The target was the transcription elongation factor GreA from the Terrabacteria group.

Target sequence: MADKVYPMTEEGKAQLEAELENLKTVKRPEVIDRIKVARGFGDLSENSEYESAKDEQSTVESRIVAVETMLRYAQIIDANDAASDEVTLGRKVTFVEDGDDEEETYQIVGAAEADAFAGKISNESPIAQALVGKKVGDKVDIVTPGGQMTVKIVKVEG

Starting minibinder sequence: SEVMRRIEEIIEKLDKALEGRPRSLSRLLIRLFLNVHELSEEKKREIEKKFRAIVERMEREGDPEKALREMVDARMEVRQ

In silico complex, binder last:
Amino acid sequence: MADKVYPMTEEGKAQLEAELENLKTVKRPEVIDRIKVARGFGDLSENSEYESAKDEQSTVESRIVAVETMLRYAQIIDANDAASDEVTLGRKVTFVEDGDDEEETYQIVGAAEADAFAGKISNESPIAQALVGKKVGDKVDIVTPGGQMTVKIVKVEG
Amino acid sequence: SEVMRRIEEIIEKLDKALEGRPRSLSRLLIRLFLNVHELSEEKKREIEKKFRAIVERMEREGDPEKALREMVDARMEVRQ
Repeated sequence: MADKVYPMTEEGKAQLEAELENLKTVKRPEVIDRIKVARGFGDLSENSEYESAKDEQSTVESRIVAVETMLRYAQIIDANDAASDEVTLGRKVTFVEDGDDEEETYQIVGAAEADAFAGKISNESPIAQALVGKKVGDKVDIVTPGGQMTVKIVKVEG
Repeated sequence: SEVMRRIEEIIEKLDKALEGRPRSLSRLLIRLFLNVHELSEEKKREIEKKFRAIVERMEREGDPEKALREMVDARMEVRQ
């Protein structure tokens, strides 16, 4: 991954740093203790708490490595370099589908900060790639699992 | 990725079955798709198997809202 960088905002970097601290000082010790306690239940091959604790350990360790990598190769993006109505990393875009009056809002973030259920979509995602660089008033075709939908950008914030 | 394309095809079947239902369901499905897109390739293969089984049951039972709930639950069980 020689040329891979992880675009993020200053806020996103700070959030990853806090997560890494929590993983290392809270989660990792907790799961190690869970394993220690579970080993006291006898036959480890039939111990569901031991298996659950080992699964959590793998998840915690994998997340630590991922976050450390993202922070090591972080590239900080300042949204203030773009026109005020342009969709760019760090900003919230509000759009409405043709033929509909319900608005949908996403914040464009780096992959490290993505949380689609919270409305934070990766700038690498197909939807974000269609929206980045566009401005309020633009009509944009977005590819979804149901096919192509046309939206109009009605607001950009941030 | 080829696995993500297969997942998209599976999700498309659910999206078609949601036609005529509240649009909030389709918006949730889009967010699920975006969430799955961020998984490692290994986790995407795990998701593909689970989602395929869910859609096959939906096609027999005709309950796309249940299938959507099951897909969200299955995704939450797979951690990145």

All structures and outcomes described here were computed, and none was verified by measurement.

## Step 1: F33→L

The F33→L variant of the binder was predicted to lose much of its affinity. In the starting design, F33 on helix 2 rested against target P145, whereas with leucine the binder could not be placed reliably. Aromatic rings stack well on proline, and the smaller, aliphatic leucine probably could not supply the same surface. The starting design remained the parent.

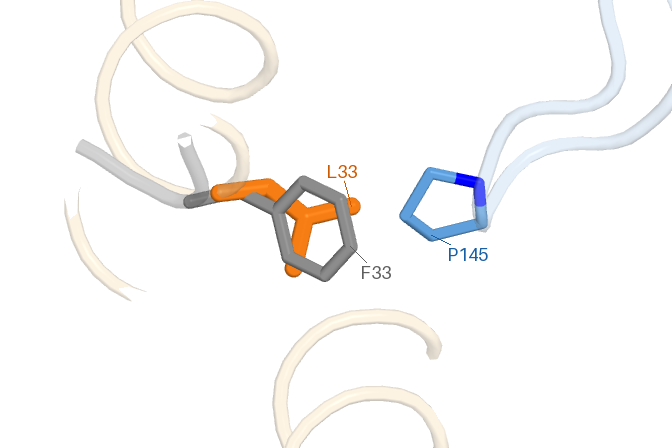
F33→L beside target P145, with the old side chain in gray, the new one in orange and the target in blue. Dashes in these pictures mark polar contacts in a single prediction; a bond that most other predictions lack is treated as absent in the text.

## Step 2: L28→A

L28→A left the design a far weaker binder in the prediction and was discarded. L28, on helix 2, had lain against target F117, and the variant had no convincing bound arrangement. A lone methyl group was probably too short to reach the ring.

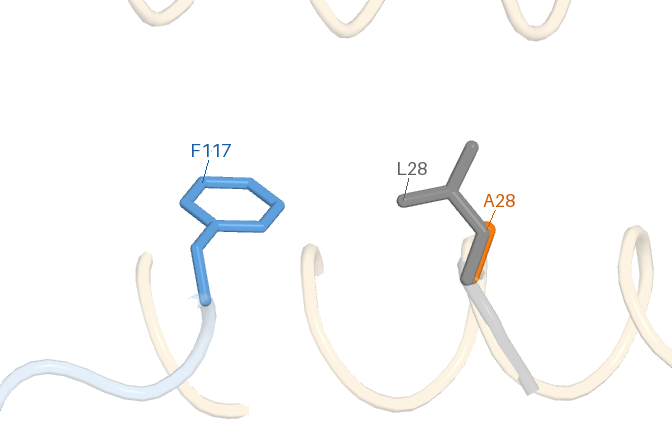
L28→A near target F117, with the variant overlaid on the parent's pose.

## Step 3: L32→V + H37→D

Applied to the parent, L32→V + H37→D strongly disfavored predicted binding. These helix 2 residues had touched target F117 and P126, respectively, and no dependable complex emerged after the change. Valine is shorter than leucine, and both new residues suit helices poorly, so either could have been responsible. Neither was kept.

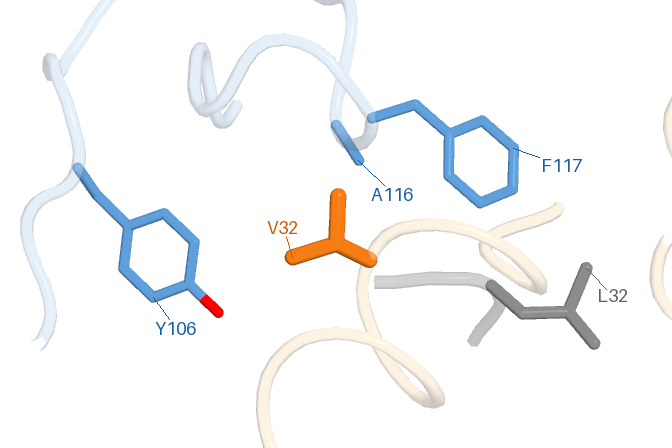
L32→V overlaid on the parent's pose, near target Y106, A116 and F117.

## Step 4: F33→W

The F33→W variant showed a large gain in predicted affinity. Where phenylalanine had met only target P145, tryptophan also reached P126, I127 and T144. Its broad indole ring apparently bridged a helix and a loop of the target and buried more nonpolar surface, a reading consistent with the loss on changing to the smaller leucine. This variant became the parent.

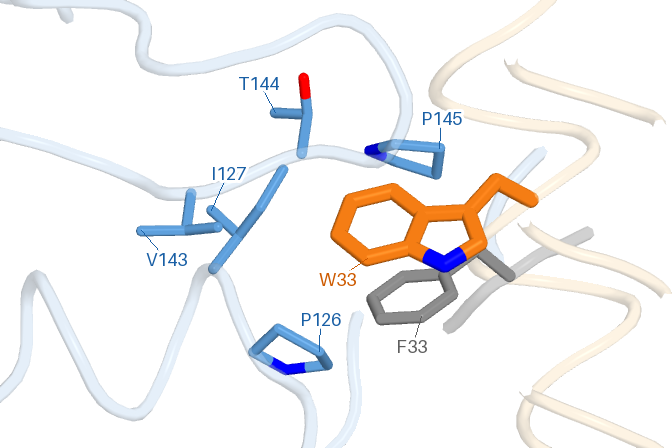
F33→W among target P126, I127, V143, T144 and P145.

## Step 5: R31→T + L34→W

R31→T + L34→W made the modelled binding much weaker and was dropped. On helix 2, R31 had formed a salt bridge with target E104, lain against Y106, A116 and F117, and hydrogen-bonded to the F117 backbone. Binder L34 had contacted target I127. The variant could not be positioned with confidence. Threonine lacks arginine's reach and charge, and tryptophan may have crowded the interface, but the two effects could not be separated.

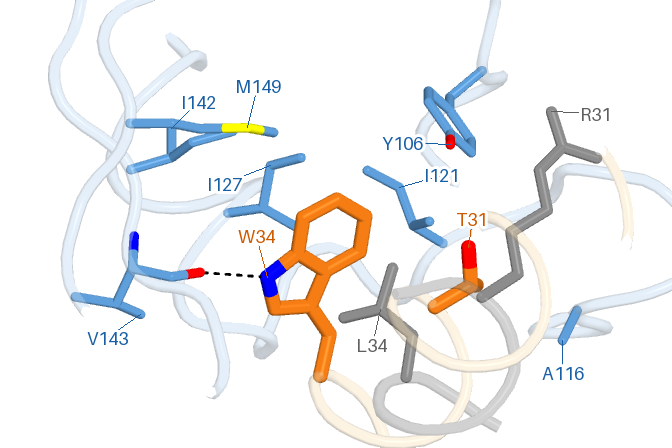
R31→T + L34→W with target residues including Y106, A116, I121 and I127.

## Step 6: D15→F + E38→T

In the parent background, D15→F + E38→T was computed to be roughly neutral for binding. On helix 1, D15 had touched target G146, and phenylalanine extended the contact to P145. On helix 2, E38 had only grazed target A111, A114, S122 and S125, and threonine found no lasting partner. The effects may have been small or may have cancelled, and the parent was retained.

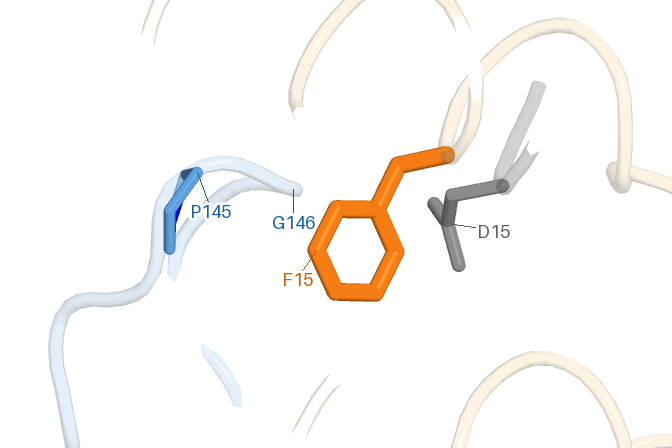
D15→F beside target P145 and G146.

## Step 7: E8→H + L32→Y

The E8→H + L32→Y variant suffered a large loss of predicted affinity and was set aside. E8 on helix 1 had contacted target P145, and binder L32 had contacted target F117, but the variant gave no trustworthy complex. Tyrosine may have been too bulky for the leucine site, although the histidine could also have contributed.

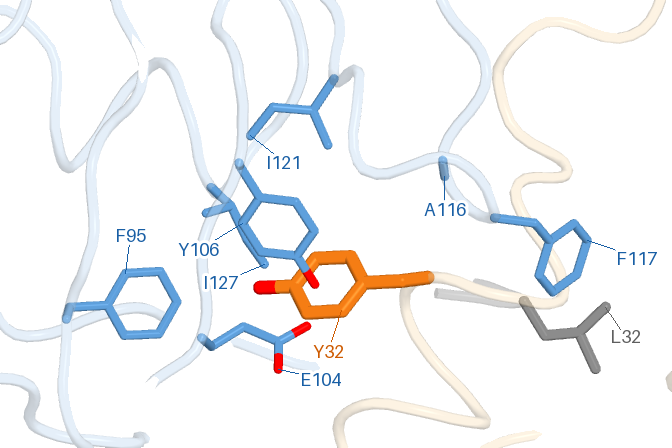
L32→Y overlaid on the parent's pose, with target residues including Y106, A116 and F117.

## Step 8: R23→Y

R23→Y left the design a weaker binder by prediction and was not kept. R23, on helix 2, had formed salt bridges with target E97 and D100, whereas tyrosine leaned on E102. Binder R27 also lost its bridge to target D100 and its contact with E102. A neutral ring seemed a poor substitute for a positive charge beside this acidic patch.

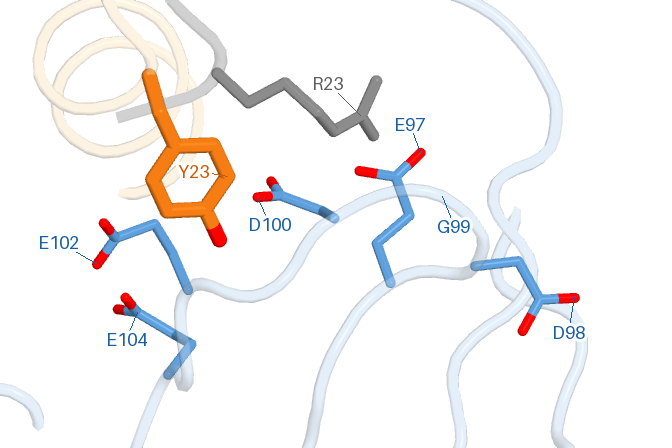
R23→Y near target E97, D98, D100, E102 and E104.

## Step 9: R23→N + E38→H

Introduced into the parent, R23→N + E38→H disfavored modelled binding. Asparagine gave up both salt bridges and merely brushed target D100, while histidine made no steady contact. The lost charge pairs were the likelier cause, given step 8, but neither mutation was tested alone. The parent stayed unchanged.

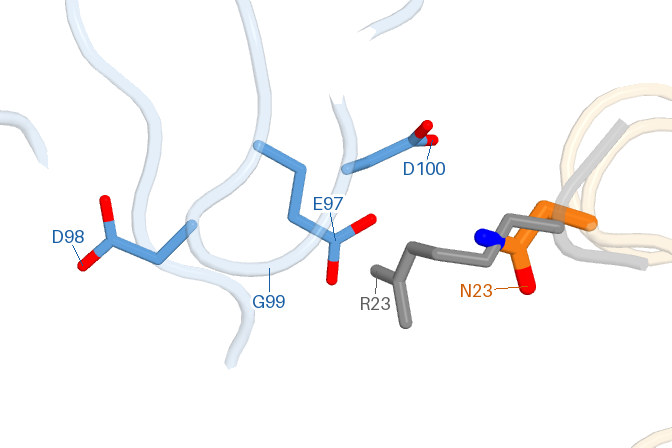
R23→N near target E97, D98, G99 and D100.

## Step 10: R27→Y

The R27→Y variant was predicted to lose affinity and was discarded. R27, on helix 2, had formed a salt bridge with target D100 and rested on E102. Tyrosine hydrogen-bonded to D100 and touched E102 and E104. Elsewhere, binder R31 gained a hydrogen bond to the backbone of target T105, and binder V72 reached target F117. These additions apparently did not repay the loss of charge.

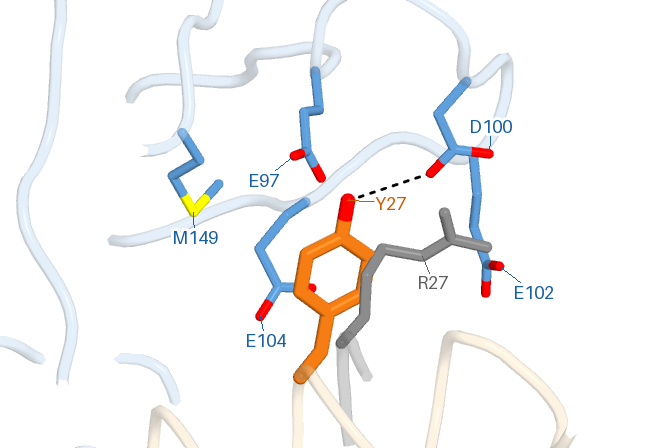
R27→Y among target E97, D100, E102, E104 and M149.

## Step 11: W33→V

W33→V produced a far weaker predicted binder, so tryptophan stayed. The indole had spanned target P126, I127, T144 and P145, and with valine no reliable binding mode was found. A short, branched side chain presumably could not fill that space.

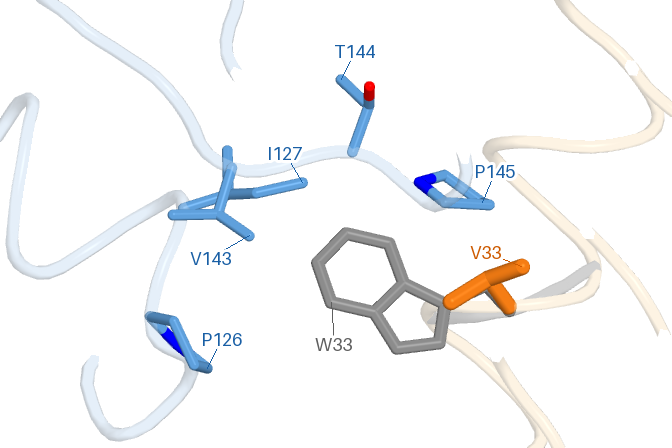
W33→V among target P126, I127, V143, T144 and P145.

## Step 12: W33→S

Applied to the parent, W33→S sharply disfavored computed binding and was rejected. The complex again became uncertain without the ring between target P126 and P145. Serine is small and polar, so the result supported the inference that this site needed a large nonpolar surface.

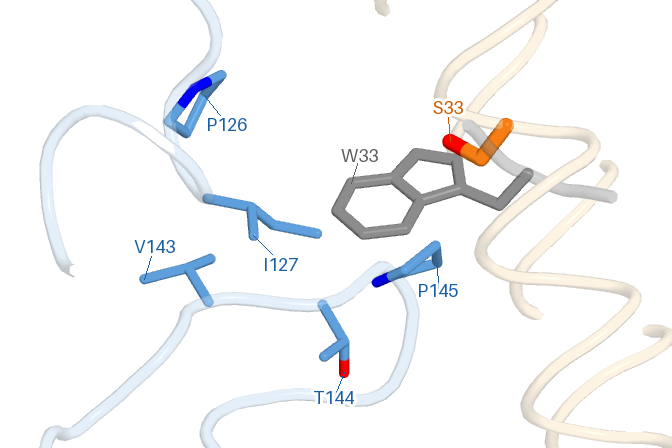
W33→S among target P126, I127, V143, T144 and P145.

## Step 13: E38→D

The E38→D variant kept about the same predicted affinity and was not adopted. The shorter aspartate preserved the charge and still skimmed target A114 and S122, though no longer A111 or S125. Such faint contacts probably contributed little with either acid.

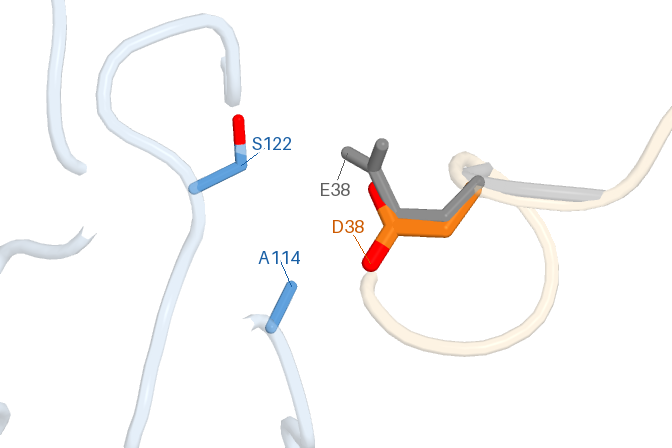
E38→D near target A114 and S122, with the parent overlaid on the variant's pose.

## Step 14: R27→E

R27→E left the design a weaker binder in the model and was dropped. The salt bridge to target D100 disappeared, and the new carboxylate lay close to target E102 and E104. Repulsion was a likely penalty, and together with step 10 the result pointed to a preference for positive charge here.

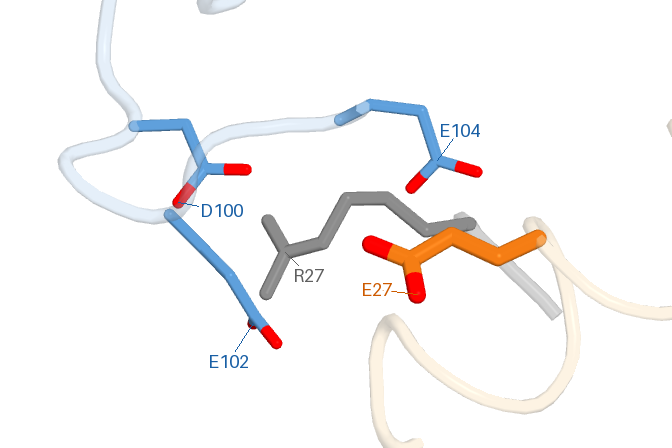
R27→E beside target D100, E102 and E104.

## Step 15: L28→N

Made in the parent, L28→N was predicted to be about neutral for binding. Asparagine still lay against target F117, suggesting that reach, which alanine lacked, mattered more than hydrophobicity. Binder R31 exchanged its hydrogen bond to the F117 backbone for one to target Y106, and binder N35 and M76 lost contact with F117. In possible compensation, N35 hydrogen-bonded to target D115 and binder L34 met target A116. Leucine was retained.

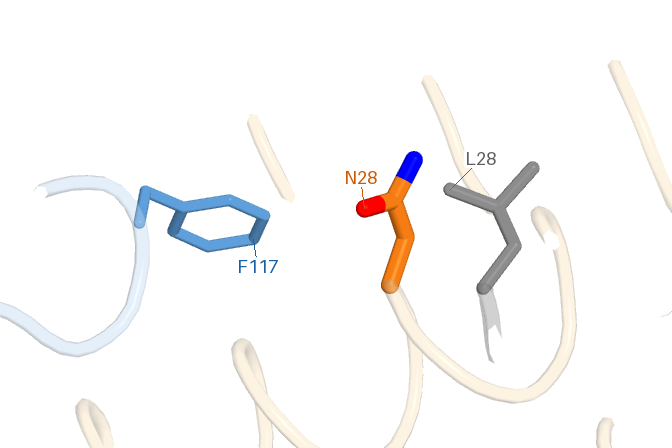
L28→N beside target F117.

## Step 16: E8→R

The E8→R variant lost predicted affinity and was not carried forward. Glutamate had rested on target P145, whereas arginine hydrogen-bonded to the backbone of T144. Binder I30 and W33 gained contacts with target T144 and V143, respectively, while binder R23 stopped packing against target D100. These changes did not readily explain the loss.

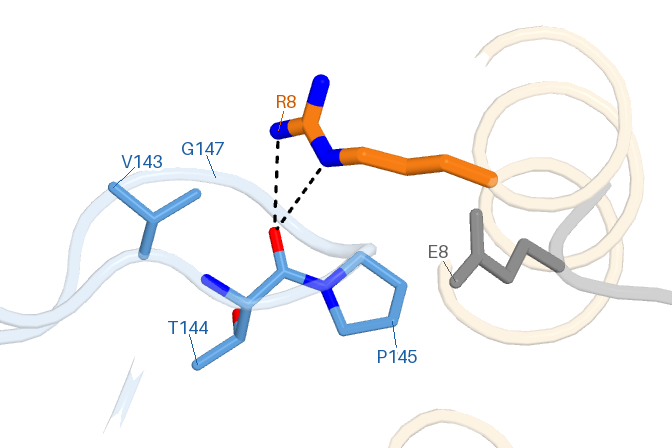
E8→R near target V143, T144, P145 and G147.

## Step 17: D15→F + H37→R

D15→F + H37→R made the design a stronger predicted binder. Phenylalanine again covered target P145 as well as G146, offering a ring to the proline, and arginine kept histidine's contact with target P126. D15→F had given no net gain alongside E38→T, which hinted at a role for arginine, but neither mutation was examined alone. Both passed into the new parent.

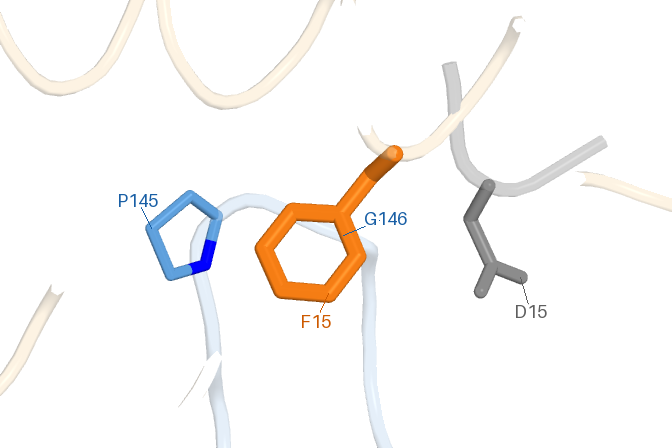
D15→F beside target P145 and G146.

## Step 18: L32→M + W33→V

Applied to this parent, L32→M + W33→V strongly disfavored predicted binding and was discarded. Binder L32 had touched target F117, and binder W33 had spanned target P126, I127, T144 and P145, but the variant had no well-defined placement. W33→V alone had caused a large loss in step 11, so little could be inferred about methionine.

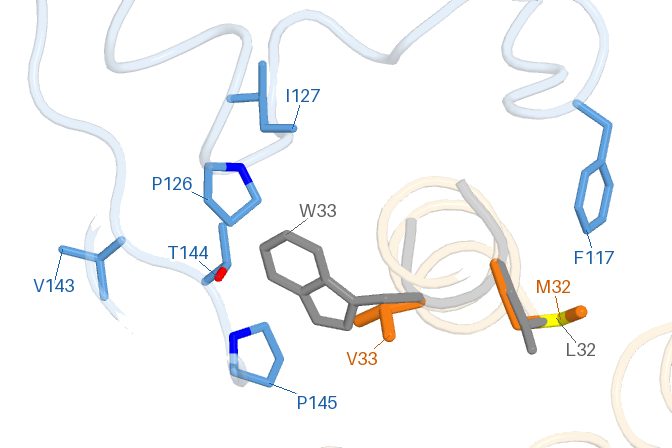
L32→M + W33→V overlaid on the parent's pose, with target residues including F117, P126, I127 and P145.

## The final design and the target's preferences

The best design overall came from step 17. It carried D15→F + F33→W + H37→R and was predicted to bind far better than the starting design, with a confidently modelled interface.

Final sequence: SEVMRRIEEIIEKLFKALEGRPRSLSRLLIRLWLNVRELSEEKKREIEKKFRAIVERMEREGDPEKALREMVDARMEVRQ

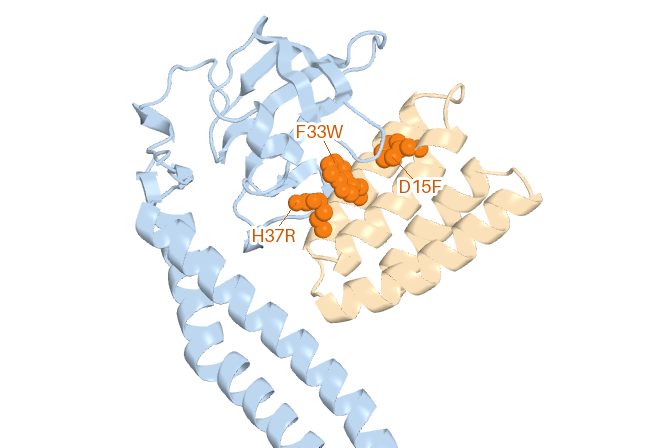
The whole final complex, with the target in pale blue, the binder in pale orange and the side chains changed from the start as orange spheres.

The predictions favored an interface carried mainly by binder helix 2, facing three areas of the target. At the surface formed by target P126, I127, T144 and P145, binder position 33 called for a large aromatic side chain, with tryptophan well ahead of phenylalanine. Binder F15 and R37 flanked this site and were favored as a pair.

Around target F117, the binder presented L28, R31, L32, N35 and M76. Position 28 accepted leucine or asparagine. Keeping binder R31, L32 and the neighboring L34 appeared prudent, although they were changed only in double mutants. At the acidic patch of target E97, D100, E102 and E104, the predictions favored arginine at binder positions 23 and 27. Toward the edges of the interface, binder position 38 accepted either acid, and position 8 fared better with glutamate than with arginine.

The main changes to avoid, according to the predictions, were a smaller, nonaromatic residue at binder position 33, truncation to alanine at 28, and removal or reversal of the positive charge facing the acidic patch.